Mutating a minibinder against a putative metal-dependent hydrolase

The binder covers a patch of a putative metal-dependent hydrolase made up of loops near the N-terminus, a loop flanked by strands later in the chain, and the faces of neighboring helices. This surface mixes hydrophobic side chains with polar and charged ones.

The target sequence is: MDAIRFPIGQFEAIVNLTNEERIAITEQIPEITKKLRETISKLKPEQLDVPYRQDGWTIKQIVHHLADNDMNAYLRFKKALTEDEPMGQSYREDLWAELSDYGQVPVENSIVLMETLHLRFMILIHALKPEDFQRKLRTQVLGSVTLDVALQRFVWHHRHHFAQIESLIGRKAWL

The starting binder, 64 residues folded into three helices, is: MTVDELTLEEQDEIFKAKIRAVRKELGDSPEGIEEMVELARAYYNFQYGVDFSEEELKEIVAKI

The two are predicted to dock like this:
Amino acid sequence: MDAIRFPIGQFEAIVNLTNEERIAITEQIPEITKKLRETISKLKPEQLDVPYRQDGWTIKQIVHHLADNDMNAYLRFKKALTEDEPMGQSYREDLWAELSDYGQVPVENSIVLMETLHLRFMILIHALKPEDFQRKLRTQVLGSVTLDVALQRFVWHHRHHFAQIESLIGRKAWL
Amino acid sequence: MTVDELTLEEQDEIFKAKIRAVRKELGDSPEGIEEMVELARAYYNFQYGVDFSEEELKEIVAKI
Repeated sequence: MDAIRFPIGQFEAIVNLTNEERIAITEQIPEITKKLRETISKLKPEQLDVPYRQDGWTIKQIVHHLADNDMNAYLRFKKALTEDEPMGQSYREDLWAELSDYGQVPVENSIVLMETLHLRFMILIHALKPEDFQRKLRTQVLGSVTLDVALQRFVWHHRHHFAQIESLIGRKAWL
Repeated sequence: MTVDELTLEEQDEIFKAKIRAVRKELGDSPEGIEEMVELARAYYNFQYGVDFSEEELKEIVAKI
């Protein structure tokens, strides 16, 4: 397993998530955003253009991707709460990262977007009952996932990409 | 069946079965390869996050 590309391994959901575990996972959301802002704010502009590995995304691209993924996950969550097993359509993250906004928009704008979206998401999640997390969305390959799995995947995805950024910073001895 | 009820090993078996089904219907035609790559992209993105090139995905499906 390539520790640079997969610094926290593969996603593995906790089966039969307890309410206490769900609360603990949910409360990671504001901490992830805070740590991302703190780390990114300490970097020089030219450091944001450095790929985290050869032929990989730059730090700037990773930050914009996190914002795009969060928007998609938030919308899928709301659709699963209001529709019966809707399709959680995949998107071409690799192609989106080549669009002009990734190159031209400052990372600060994506961080602000994520912070605002996460506030809305926390309000939404805190209003849900435990049974609401058993609602499902369809995937293209593995069948359906519950919102319990989707919540875990949301937090894991942030931890995954943040770990790629931290690994680069450590390898370069930047901070 | 939901992902919540599947081990990682069972998830991998389901993915491989879908690849084999596409190959059975379409062979290694351009359309078949494209569909297998798209399935692999979705699966590996779910498991590991986005980080596989089209060439890497083609190599993965070729081994199945």

Every structure and outcome here is a model-based prediction that has not been tested by experiment. Each variant adds one mutation to the working design, the best design so far, and is compared with it.

Predicted binding by the F46V variant falls far short of the working design, which is still the starting sequence. In binder helix 2, F46 rests against target F11, L142, V145 and R153. With valine, no reliable bound pose emerges, suggesting that a small side chain cannot fill this largely hydrophobic site.

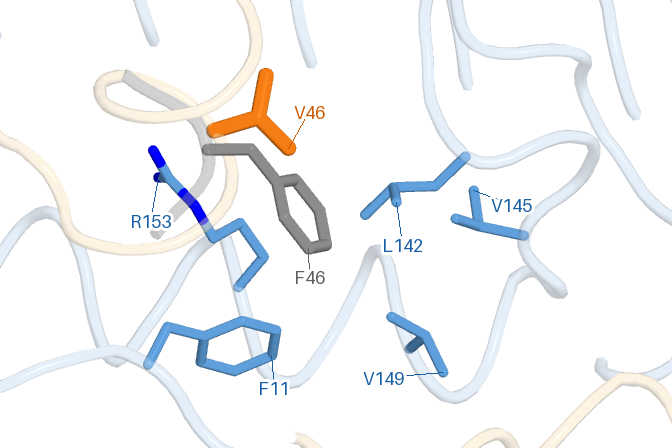
F46V laid onto the earlier design's pose near target F11, L142, V145 and R153, with the old side chain gray, the new one orange and target residues blue. Dashes in these pictures mark polar contacts in a single prediction; the text follows the consensus of the predictions, so the two can differ.

When F46I is introduced, modelled binding declines steeply. Isoleucine is a little larger than valine, yet it too leaves the pose uncertain. Hydrophobicity alone seems insufficient: both branched replacements lack the reach and flat face of the ring, and both suit a helix less well. F46 stays.

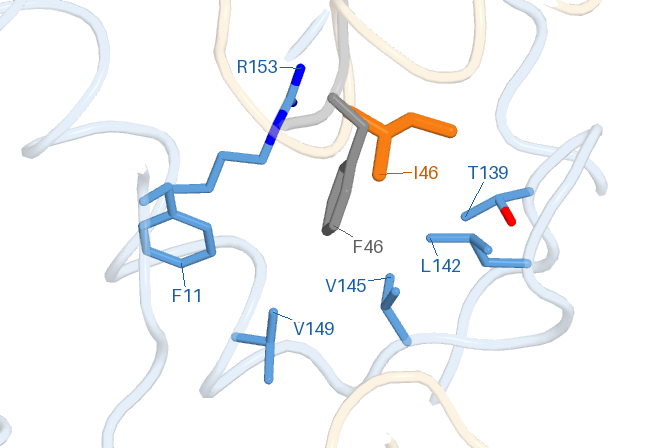
F46I beside target F11, L142, V145 and R153.

Just past helix 2, G49K is expected to make a much weaker binder. The glycine only grazes target R153, W156 and H160, whereas lysine forms a salt bridge with target E93, hydrogen-bonds to N69 and lies against W156 and H157. Elsewhere, however, binder L8, L39 and F46 lose their packing with target Q10, V141 and F11, respectively. Making room for lysine may shift the binder at a cost that outweighs the local gains.

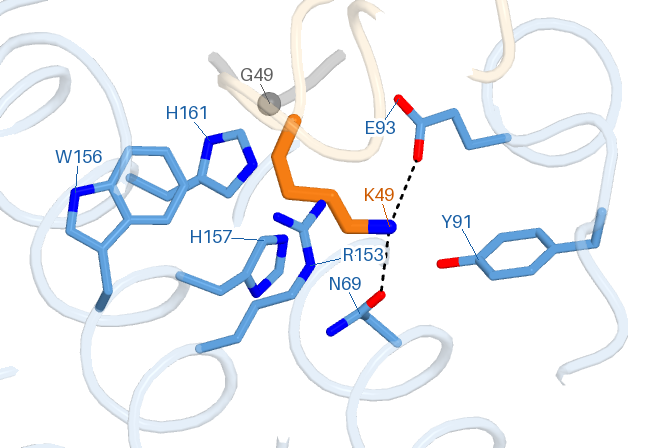
G49K among target N69, E93, W156 and H157.

The E38S variant is predicted to bind better than the working design. In helix 2, the glutamate makes only glancing contact with target R92. Serine instead hydrogen-bonds to target Q140, and neighboring binder L39 now packs against Q140 too. The short polar side chain apparently lets the helix settle against this loop. E38S joins the working design.

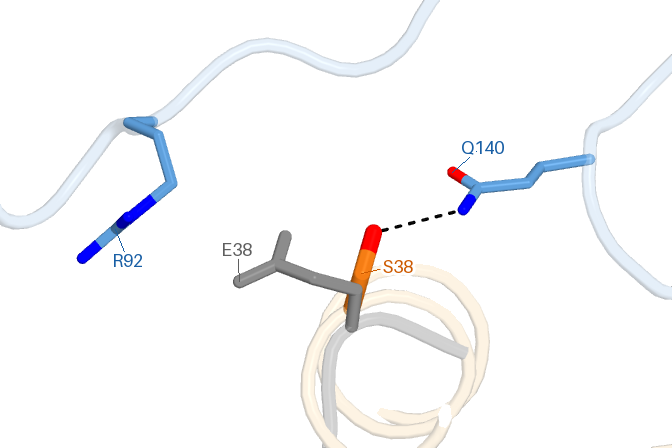
E38S with target R92 and Q140.

With D4E added, computed binding weakens. In the binder's N-terminal loop, aspartate hydrogen-bonds to target T146, including its backbone, and packs against T146 and V149. Glutamate keeps the rest but loses the backbone bond. The charge is unchanged, so the extra methylene probably puts the carboxylate out of position.

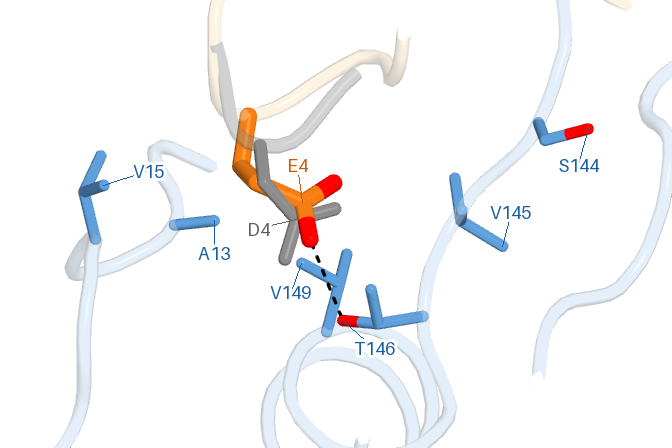
D4E near target T146 and V149.

Farther along that loop, L6F is predicted to lower affinity. Leucine just brushes target L142, and phenylalanine finds no lasting partner. Binder M1 gains a backbone hydrogen bond to target S144, but binder D4 loses its bonds and packing with target T146. The ring may rearrange the loop, so the cost shows up at a neighbor.

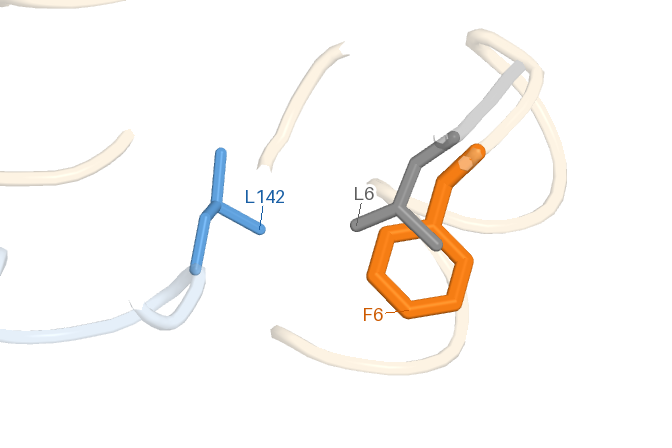
L6F near target L142.

Modelled binding by the K18L variant trails that of the working design. From binder helix 1, both lysine and leucine pack against target V141, while the variant loses the packing of binder F46 on target R153. Leucine looks a natural partner for valine, but lysine's hydrocarbon stem may already serve that purpose. The local contacts do not explain the decline.

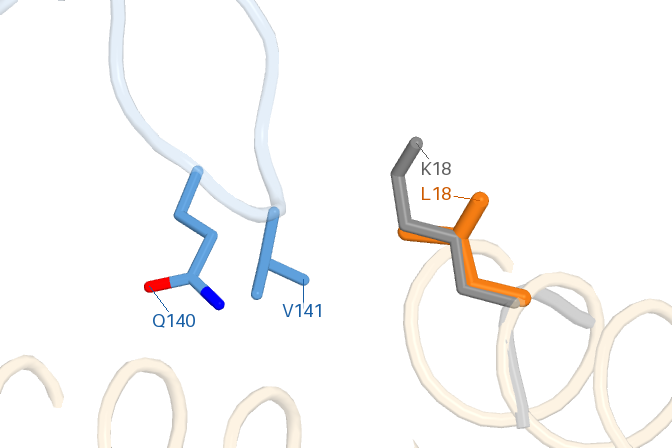
K18L beside target Q140 and V141.

Introducing Q11H, also in helix 1, sharply reduces predicted binding. Histidine packs against target L142 just as glutamine does, and binder R41 gains a salt bridge with target D94. Yet binder D4 again lets go of target T146. The stiffer ring may disturb the nearby N-terminal loop, though the link is indirect.

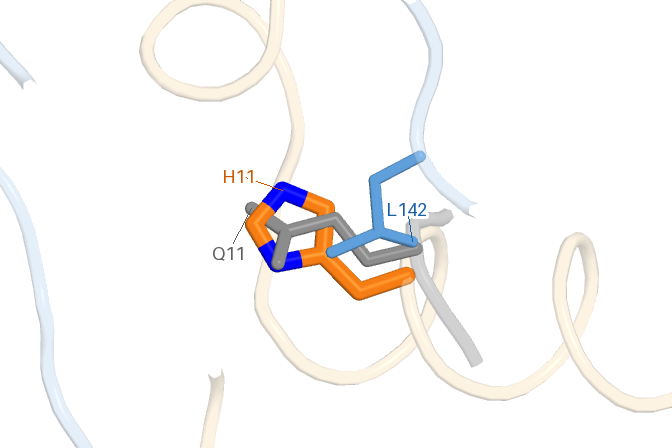
Q11H against target L142.

Back at binder position 18, the K18Y variant is expected to bind far more weakly. Tyrosine gives up the packing on target V141 and scarcely reaches Q140. Binder R41 and G49 gain contacts with target D94 and H160, respectively, but binder D4 loses part of its hold on target T146, and binder S38 loses its bond to target Q140. Together with K18L, this suggests that a slender, flexible side chain fits here better than a branched or aromatic one.

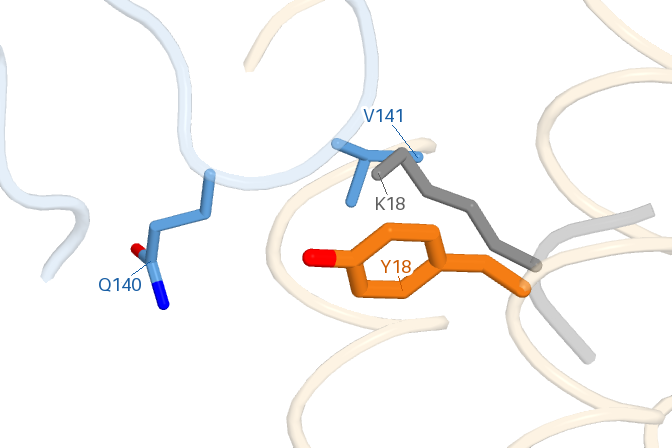
K18Y beside target Q140 and V141.

Predicted binding by the Y48W variant resembles that of the working design. At the end of helix 2, tyrosine packs against target M1, F6 and Q10, hydrogen-bonds to Q10, and bonds through its backbone to target H160. Tryptophan drops the Q10 hydrogen bond, keeps the rest and adds packing on target G9. Either ring appears to cover this patch adequately, and tyrosine is retained.

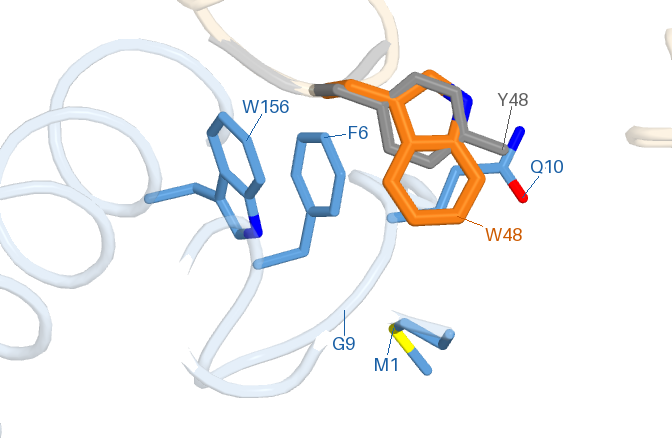
Y48W among target M1, F6, G9 and Q10.

When F52M is introduced in the loop before helix 3, expected affinity drops. Phenylalanine packs against target F6, whereas methionine makes only slight contact with target R5 and F6. Binder D51 also loses packing on target R5. A flexible chain seems a poor substitute for a ring resting against another ring.

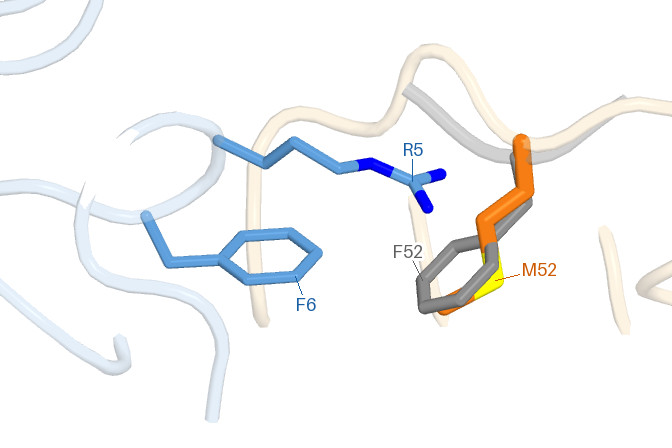
F52M near target R5 and F6.

At binder position 48 again, Y48S is predicted to give a far weaker binder. Of the tyrosine's contacts, serine keeps only the packing on target F6. Binder L39 and F46 also lose packing on target Q140 and R153, respectively, and binder D51 loses its salt bridge with target R5. Since tryptophan is tolerated, aromatic bulk appears to matter more here than a hydroxyl.

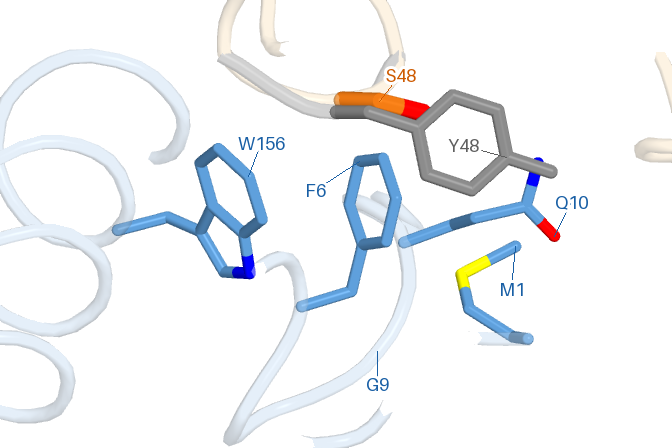
Y48S among target M1, F6, G9 and Q10.

Computed binding by the V50S variant surpasses that of the working design. In the loop after helix 2, valine packs against target W57 and E93. Serine keeps this packing and adds a hydrogen bond to E93, plausibly because a carboxylate is better served by a hydroxyl than by a methyl group. V50S is carried forward alongside E38S.

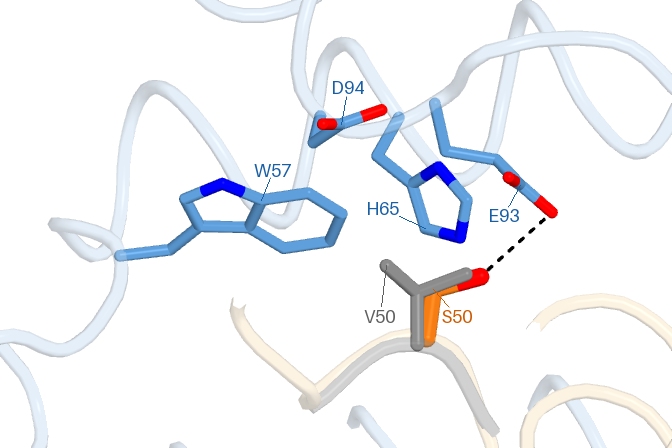
V50S with target W57 and E93.

Once D51G is introduced next door, predicted binding declines. Aspartate forms salt bridges with target R5 and R53, bonds to both through its backbone, and hydrogen-bonds to target Y52. Glycine retains only the backbone bond to R5, and binder S50 loses its bond to target E93. Removing the charge from this basic patch, and perhaps loosening the loop, would account for the result.

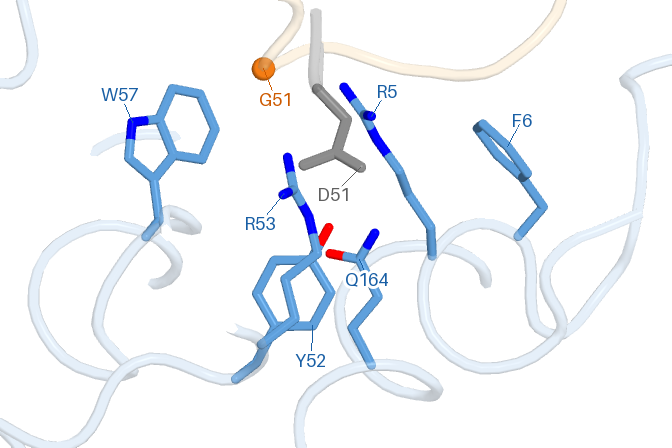
D51G near target R5, Y52 and R53.

In helix 2, Y43F is expected to be a neutral change. Both rings pack against target V141 and L142, although binder Q47 loses its packing on target Q10 in the variant. The hydroxyl seems to add little at this hydrophobic spot. With no clear gain, Y43 stays.

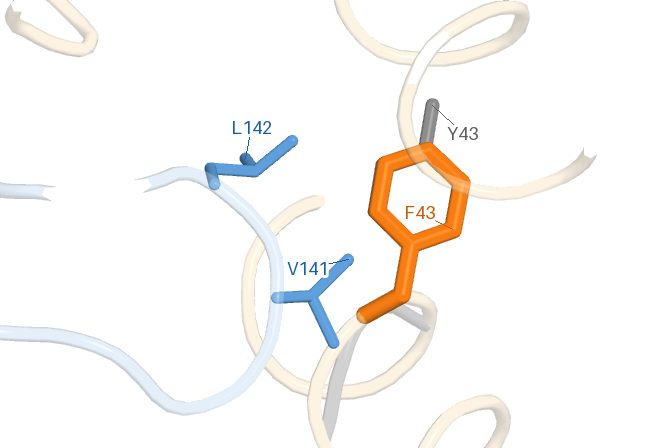
Y43F against target V141 and L142.

The Q47R variant is predicted to bind about as well as the working design. From helix 2, arginine reproduces glutamine's hydrogen bond and packing with target Q10, as well as its backbone bond to target F11. The added charge finds no salt bridge, which may be why little changes. Q47 is kept.

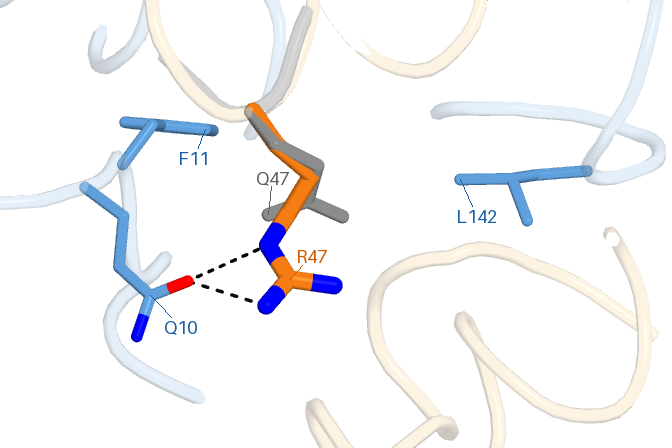
Q47R beside target Q10 and F11.

The best design overall carries E38S and V50S. It is predicted to bind far better than the starting design, and its interface is modelled with confidence.

Its sequence is: MTVDELTLEEQDEIFKAKIRAVRKELGDSPEGIEEMVSLARAYYNFQYGSDFSEEELKEIVAKI

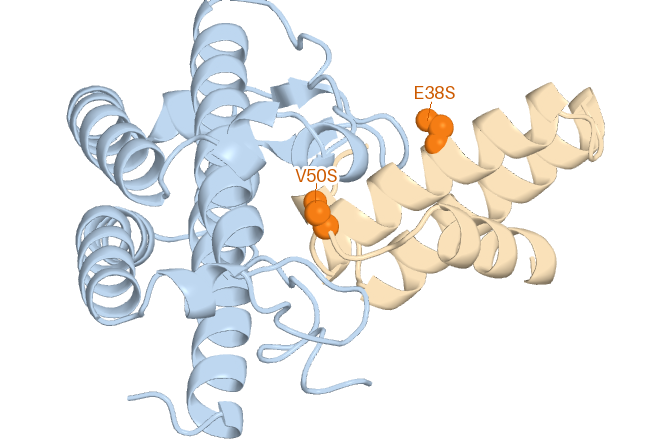
The final complex, with the target pale blue, the binder pale orange and the side chains changed by E38S and V50S shown as orange spheres.

For this target, the predictions favor a binder built around aromatic packing. Binder position 46 needs its phenylalanine against target F11, L142, V145 and R153, and position 52 prefers phenylalanine against target F6. Position 48 takes tyrosine or tryptophan over the target's N-terminal loop, while position 43 takes tyrosine or phenylalanine over target V141 and L142.

Around these rings, the predictions favor short polar side chains that meet a specific partner: binder S38 with target Q140, binder S50 with target E93, binder D4 with target T146, and binder D51 with target R5 and R53. Binder position 47 accepts glutamine or arginine.

The changes to avoid, by the same predictions, are replacing the binder's rings at 46, 48 and 52 with nonaromatic side chains, lengthening D4, stripping the charge from D51, and putting lysine in place of G49. Binder L6, Q11 and K18 are also best left as they are, since rings at these positions all come with a loosened hold on target T146, and leucine at 18 also lowers predicted binding. A new contact seems to pay off only when the rest of the interface stays in place.